User: A phenylalanine sits beside a proline on a loop of my target, the plasmid replication, integration and excision activator from Streptosporangiaceae. How does my 84-residue minibinder meet that site?

Target: MALQGPIPVTFAMVFPHGCYVVGEVEPVKDFDASAGGRFVQARDKQTGELVWQVAVMDGDPTLKPAQKTVAVKILAPVQPVPPAPMPGLPFTPVEFDGLTVTPYVNAAGRLAYSIKVREMHAPRTTAPTTQTASKAPAGKDAA

Starting binder: GGAEEEEYFKAFVVRNLKKIVDRMAKYLPKSPKAKKAKAMFDDPENYSYDDLMVAFFDFLPQYMKKMRRRARAAGGGAADEDDD

This is the structural model for those sequences.
């Protein structure tokens, strides 16, 4: 058996230190269909949905600069809208839902992962294990 | 293919970071790090992706320090630095 993906994963498994949008959401080009010079947006082979992309900065402080920025593909019928940017900050914290990863061998001959998601939204401060019993006014139970 | 898609994404990242470098450099026009990052992102074909990312992340902390200083001055009182 060869494990080939897409493999369902959680946000915390991929981005245990969180992540930040760095730039704008753009459609992904279908390189075969666009060869005639007209832009054709890619569709996911397994779901048929339109593919969008966004660059995110991984929050892991131990990553080398070239490893901090990674592609996240978003499968959605309309262009996803990132959360509102924070004043004075060049990037915006985000979280994703519905993540899958697909392993591949990159140009350097190393294992890499293509990340696809269903939704993008502002970080949520409330986890299921910190429900109503521990929740004072919003924002006090950070963690 | 896969290699073509990878280069397409790197170009997408560089394009978005260039916009950010251009904005950040306005707050630090004399900074050697700002000048280096801006020069490299204005001519990205002559640099590896790794070099571009190093230049960006070398400049970013200086900008963040500047913006924290500006935010502190704006919040510290009407008299000190309200005339920015």
């Amino acid at each position: 058996m060869a494990l080939q993906g897409p493999i369902p994963v959680t946000f915390a498994m991929v981005f245990p230190h969180g992540c930040y949008v760095v730039g704008e959401v753009e459609p992904v080009k279908d390189f075969d269909a666009s060869a005639g010079g007209r832009f054709v947006q890619a569709r996911d082979k397994q779901t048929g949905e339109l593919v969008w992309q966004v660059a995110v900065m991984d929050g892991d402080p131990t990553l080398k600069p070239a490893q901090k920025t990674v592609a996240v593909k978003i499968l959605a019928p309309v262009q996803p809208v990132p959360p509102a940017p924070m004043p004075g900050l060049p990037f915006t914290p985000v979280e994703f839902d519905g993540l899958t990863v697909t392993p591949y061998v990159n140009a350097a001959g190393r294992l890499a992962y293509s990340i696809k998601v269903r939704e993008m939204h502002a970080p949520r401060t409330t986890a299921p294990t910190t429900q109503t019993a521990s929740k004072a006014p919003a924002g006090k139970d950070a963690a | 293919g896969g290699a073509e898609e990878e280069e397409y994404f790197k170009a997408f990242v560089v394009r978005n970071l260039k916009k950010i470098v251009d904005r950040m450099a306005k707050y630090l026009p004399k900074s050697p790090k700002a000048k280096k990052a801006k020069a490299m992102f204005d001519d990205p074909e002559n640099y590896s992706y790794d070099d571009l990312m190093v230049a960006f992340f070398d400049f970013l902390p200086q900008y963040m320090k500047k913006m924290r200083r500006r935010a502190r001055a704006a919040g510290g009182g009407a008299a000190d630095e309200d005339d920015d």

Advisor: The binder's first and third helices both reach that pair, target Pro90 and Phe91. The first also crosses the target's strands, while the third covers target Pro65. Every structure and binding change here is a computational prediction, not an observation. Each design is built on and compared with the best so far, called the template.

User: What does F12T/M53F/V54M do?

Advisor: Binder Phe12 rests on target Glu26, Gln53, Val54 and Ala55, while binder Met53 and Val54 share target Pro65. This design is expected to be a weaker binder. Phe53 adds target Thr69, but Thr12 only grazes target Glu26, so lost strand coverage may be responsible.

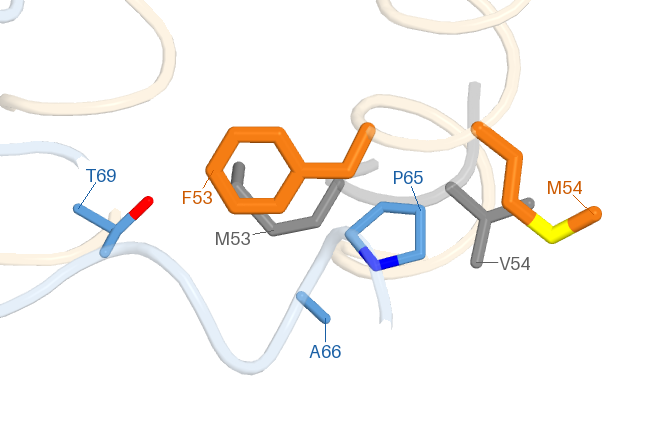
M53F and V54M by target Pro65, Ala66 and Thr69, with old side chains gray, new ones orange and target residues blue. Only one of the repeated predictions is pictured each time, with dashes for its possible hydrogen bonds; the text counts only contacts that most of the models share.

User: And F12G/Y63T/M64H?

Advisor: Besides Phe12, this replaces binder Tyr63 and Met64, both against target Pro90. A much weaker binder is expected, with no reliable placement on the target. Stripping hydrophobic surface from two separate patches probably costs too much.

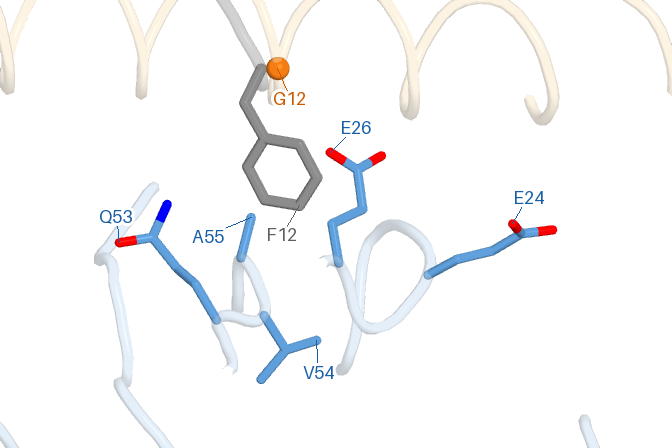
F12G beside target Glu26, Gln53, Val54 and Ala55.

User: What about V13N/N16S?

Advisor: Binder Val13 touches target Thr69, and binder Asn16 meets target Gly23 and hydrogen-bonds to the Glu24 backbone. The result is expected to be a much weaker binder. Its position is uncertain, though a polar replacement for valine and a shorter one for asparagine could both loosen the first helix's fit.

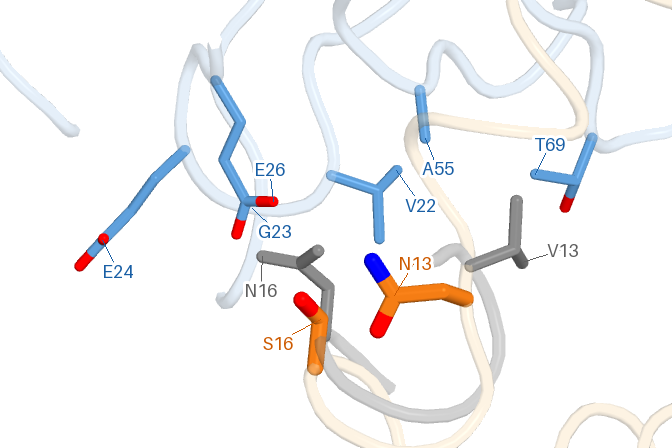
N16S and V13N, overlaid on the template's pose, near target Gly23, Glu24 and Thr69.

User: How does Y8S/K19R/V54L fare?

Advisor: Binder Tyr8 lies on target Phe31, Lys19 skims target Glu24, and Val54 contacts target Pro65. Expect a weaker binder. Arg19 settles against target Glu24, but Leu54 hardly reaches the proline. Ser8 still touches target Phe31, presumably covering less than a ring does.

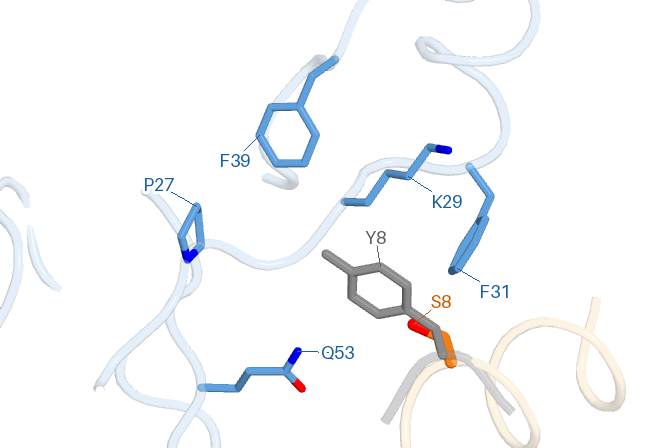
Y8S near target Pro27, Lys29 and Phe31.

User: What happens with E5Q/E6K?

Advisor: Binder Glu5 leans on target Phe31, and Glu6 hydrogen-bonds to the backbone of target Ala107. This is expected to be a much weaker binder. No dependable arrangement emerges, so blaming the shift toward positive charge is tentative.

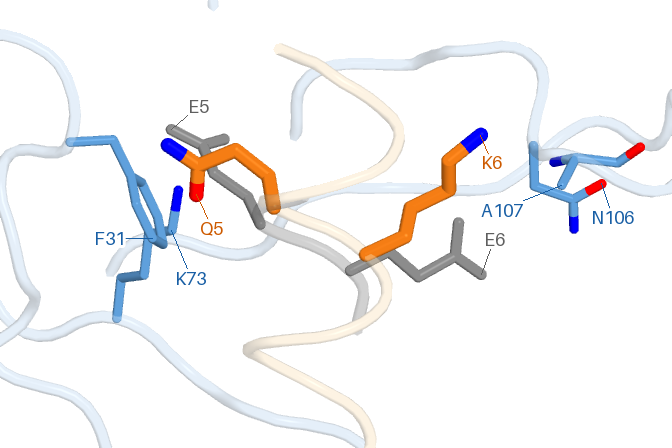
E6K and E5Q near target Phe31, Lys73 and Ala107.

User: And F12M/A25S?

Advisor: Binder Phe12 covers target Glu26 and the strand from Gln53 to Ala55; binder Ala25 has no lasting contact. The design is expected to be a stronger binder and becomes the template. Met12 keeps the same partners. Binder Glu5 gains a salt bridge to target Lys73 and Phe9 reaches target Thr69, although Asn16 loses its backbone hydrogen bond. Flexible methionine may let the helix settle better, but its effect is not separated from that of Ser25.

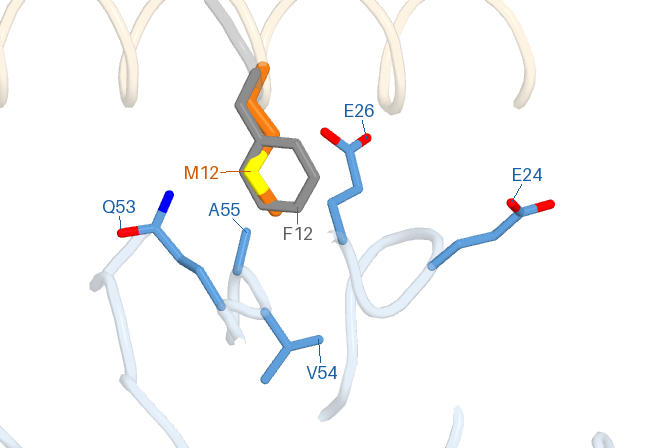
F12M against target Glu26, Gln53, Val54 and Ala55.

User: What does E6S/M53Q/F57L do?

Advisor: Binder Glu6 now just brushes target Ala107. Met53 covers target Pro65 and Ala66, and Phe57 sits among target Met57, Pro65 and Lys68. The prediction is a much weaker binder. Ser6 has no steady partner, and Leu57 keeps the ring's neighbors. Binder Gln53 hydrogen-bonds to target Thr69, while binder Tyr49 loses its own bond there and its contact with target Ala66. Thinner hydrophobic packing is a plausible cause.

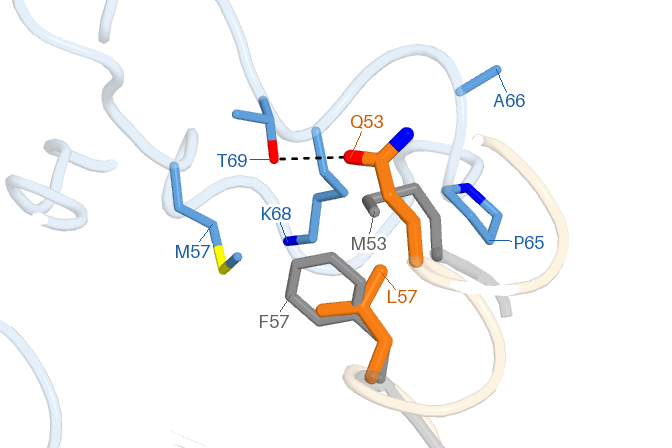
F57L and M53Q around target Met57, Pro65 and Thr69.

User: How about A3E/I20V/A73R?

Advisor: Binder Ala3 grazes target Ala107, Ile20 touches target Phe91, and Ala73 has no steady partner. Predicted binding is about the same, so the template stays. Val20 still meets target Phe91, and neither new charge engages the target, which may explain the tolerance.

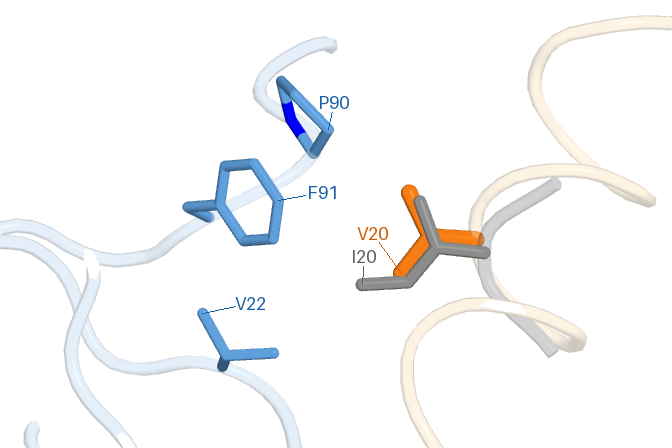
I20V beside target Val22, Pro90 and Phe91.

User: And A3D/M64E?

Advisor: Binder Ala3 is at the fringe of target Ala107, while Met64 rests on target Pro90. These substitutions are expected to give a weaker binder. Asp3 moves against the alanine, but Glu64 leaves the proline, whose nonpolar ring probably offers little to a carboxylate.

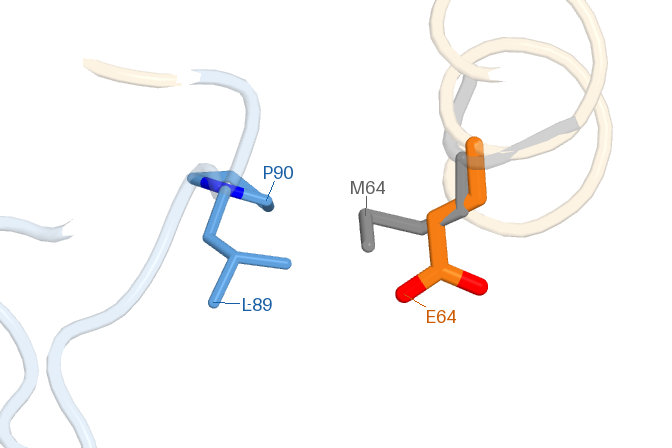
M64E near target Leu89 and Pro90.

User: What comes of I20F/M53V/V54I?

Advisor: Binder Ile20 meets target Phe91, and binder Met53 and Val54 cover target Pro65. A much weaker binder is expected, without a trustworthy docked position. The new ring might crowd the loop, and valine lacks methionine's reach.

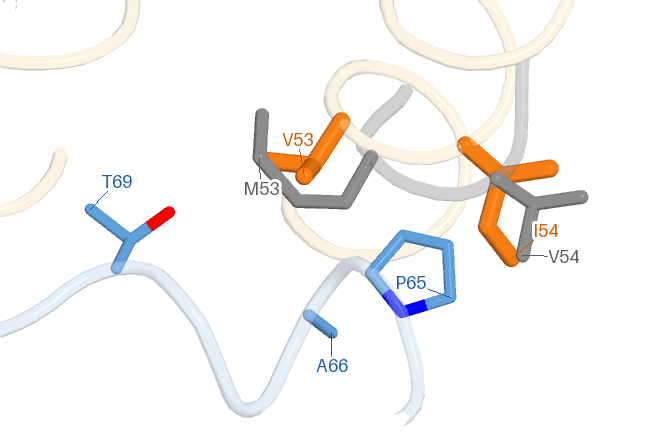
M53V and V54I by target Pro65, Ala66 and Thr69.

User: What about E6F/F9L/Y63I?

Advisor: Binder Glu6 skims target Ala107, and Phe9 lies across target Ala55, Thr69, Val70 and Ala71. Binder Tyr63 touches target Pro90 and hydrogen-bonds to the Gly88 backbone. This is expected to be a much weaker binder. Its placement is unresolved; losing rings near both ends of the interface may be why.

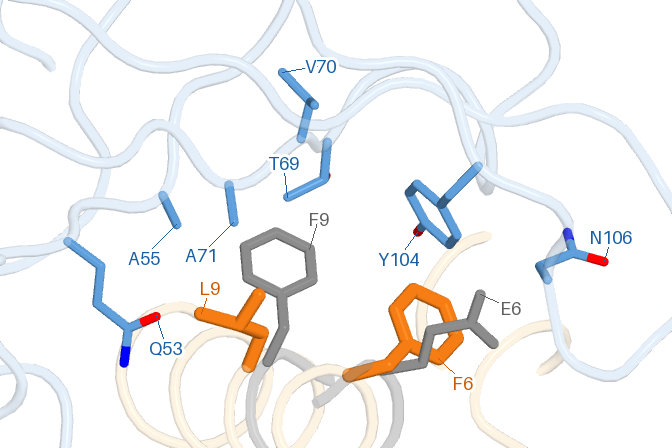
F9L and E6F near target Ala55, Val70, Ala71 and Tyr104.

User: And G1W/N16Y/Y63H?

Advisor: Binder Gly1 lightly meets target Tyr104, Asn16 lies on target Val22 and Gly23, and Tyr63 holds target Gly88 and Pro90. Expect a much weaker binder. Tyrosine may be too bulky at binder position 16, but there is no credible pose to check.

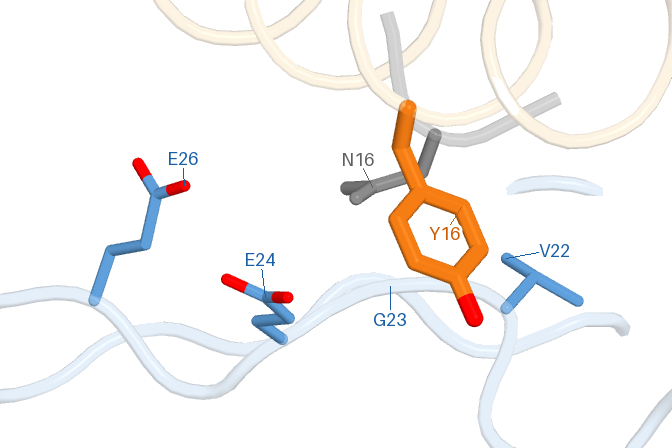
N16Y beside target Val22, Gly23, Glu24 and Glu26.

User: How does E5D/F9L compare?

Advisor: Binder Glu5 pairs with target Lys73, and Phe9 spans the target's strands. The design is expected to be a much weaker binder. Asp5 keeps the salt bridge, while Leu9 retains target Ala55, Val70 and Ala71 but loses Thr69. A broad ring probably covers these small residues better, though the shorter acid could also contribute.

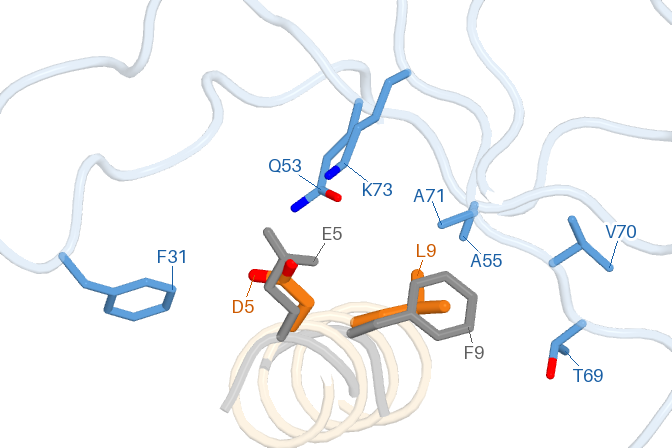
F9L and E5D near target Ala55, Thr69, Ala71 and Lys73.

User: What does K10R/V14R/N16H do?

Advisor: Binder Lys10 and Val14 have no persistent target contacts; Asn16 touches target Val22 and Gly23. A stronger binder is expected, and this becomes the template. His16 keeps those neighbors, adds target Glu24 and hydrogen-bonds to target Glu26. Binder Tyr8 also bonds to the backbone of target Pro27. A compact polar ring seems suited to this acidic loop, though the arginines, which make no steady contact, could help indirectly.

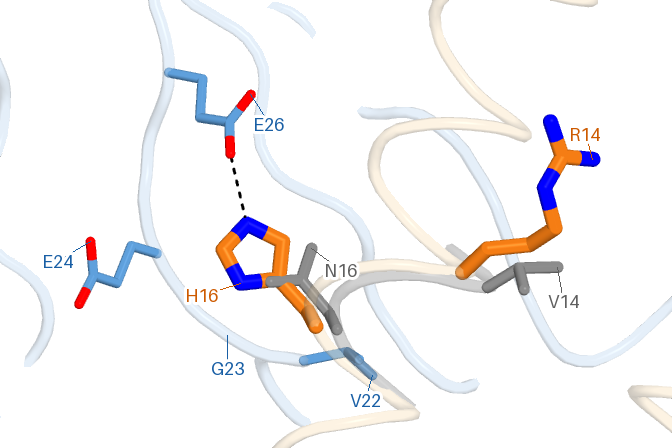
N16H and V14R with target Val22, Gly23, Glu24 and Glu26.

User: And A39K/V54D/F56L?

Advisor: Binder Ala39, in the second helix, has no steady partner. Binder Val54 contacts target Pro65, and Phe56 contacts target Phe91. This is expected to be a stronger binder, so all three substitutions carry forward. Lys39 stays uninvolved, and Asp54 and Leu56 only graze the target. However, binder Leu17 and Met53 now reach target Met57, and binder Asp50 meets target Ala66, while Tyr8 loses its backbone bond. Less bulk may let neighboring residues close in, but no single substitution can be credited.

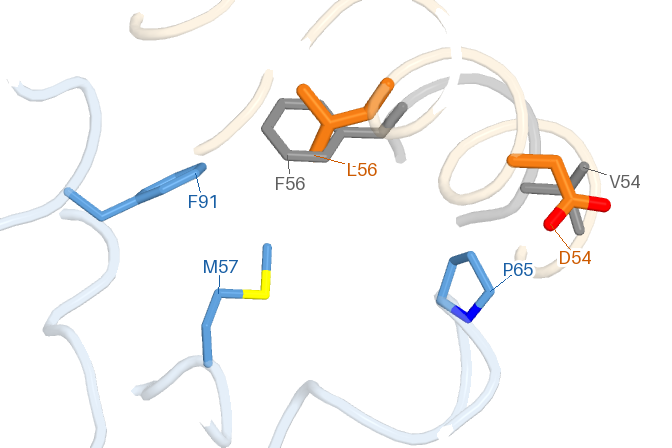
F56L and V54D near target Met57, Pro65 and Phe91.

User: What about E4I/M12L/R15Y?

Advisor: Binder Glu4 touches target Phe31, Met12 covers target Glu26, Gln53 and Val54, and Arg15 forms a salt bridge with target Glu26. The expectation is a much weaker binder, with no settled pose. Tyrosine cannot replace that charge pair, and branched leucine may fit less well than methionine.

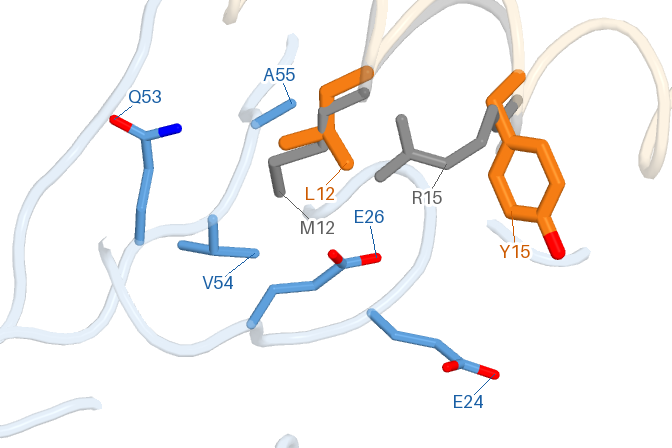
M12L and R15Y by target Glu26, Gln53 and Val54.

User: How does E5L/I20R/F57E fare?

Advisor: Binder Glu5 pairs with target Lys73, Ile20 lies on target Pro90 and Phe91, and Phe57 meets target Met57, Pro65 and Lys68. It is expected to be a weaker binder. Arg20 hydrogen-bonds to the backbone of target Leu89 and Pro90. Leu5 trades its salt bridge for target Phe31, while Glu57 gains one with target Lys68 but leaves target Met57. The new polar bonds may not repay those losses and the cost of shedding water.

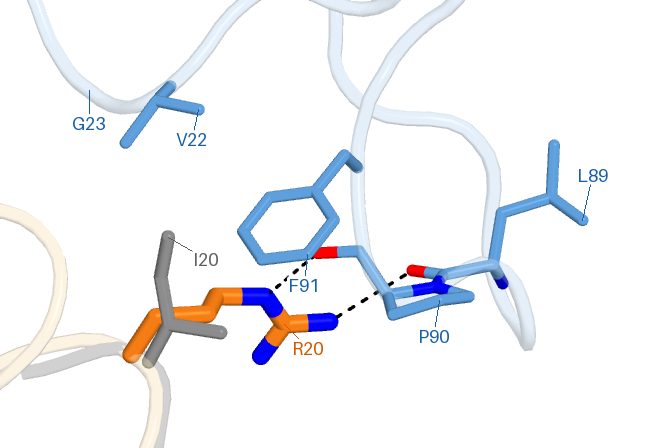
I20R near target Leu89, Pro90 and Phe91.

User: And L56F/F57L/L60A?

Advisor: Binder Leu56 brushes target Met57 and Phe91, Phe57 spans target Met57, Pro65 and Lys68, and Leu60 covers target Pro90 and Phe91. A much weaker binder is expected. Phe56 sits more fully on its partners, but Leu57 loses target Met57 and Ala60 makes no steady contact. Bulk at binder position 56 apparently cannot make up for trimming the other two.

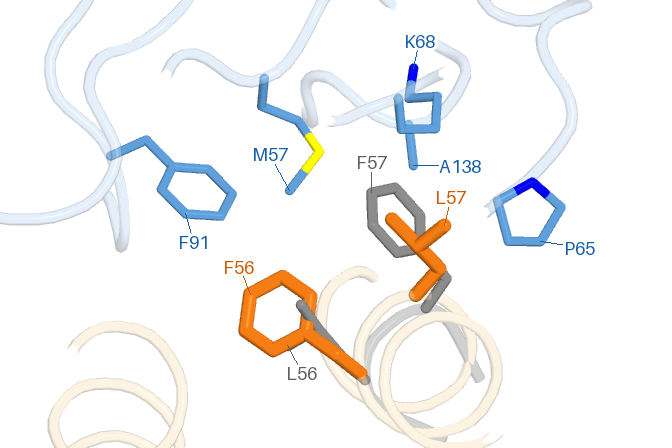
F57L and L56F among target Met57, Pro65, Lys68 and Phe91.

User: Which design is best overall?

Advisor: The one combining K10R/F12M/V14R/N16H/A25S/A39K/V54D/F56L, which is expected to be a much stronger binder than the start and has a confidently predicted interface.

Its sequence: GGAEEEEYFRAMVRRHLKKIVDRMSKYLPKSPKAKKAKKMFDDPENYSYDDLMDALFDFLPQYMKKMRRRARAAGGGAADEDDD

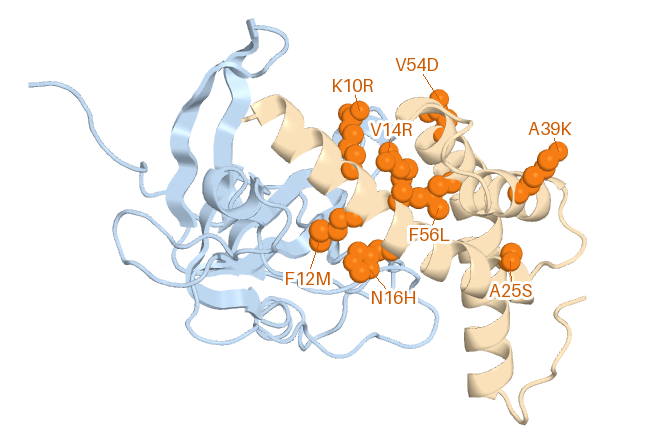
The final complex, with the target pale blue, the binder pale orange and side chains that differ from the start as orange spheres.

User: What does this target want from a binder?

Advisor: The substitutions come in groups, so preferences at single positions are inferences. On the binder's first helix, the predictions favor aromatic Phe9 and flexible, hydrophobic Met12 over the target's strands, with an aliphatic residue at position 20 against target Phe91. Polar partners frame that core: binder Glu5 for target Lys73, and binder Arg15 and His16 for target Glu26.

On the third helix, they favor binder Met53 and Phe57 around target Met57 and Pro65, and binder Leu60, Tyr63 and Met64 around target Pro90. Binder positions 54 and 56 need little direct contact.

They argue against very small residues at binder positions 12 and 60, leucine at 9 or 57, serine or tyrosine at 16, and exchanging the nonpolar packing at 20, 57 or 64 for charges, even when new polar bonds appear.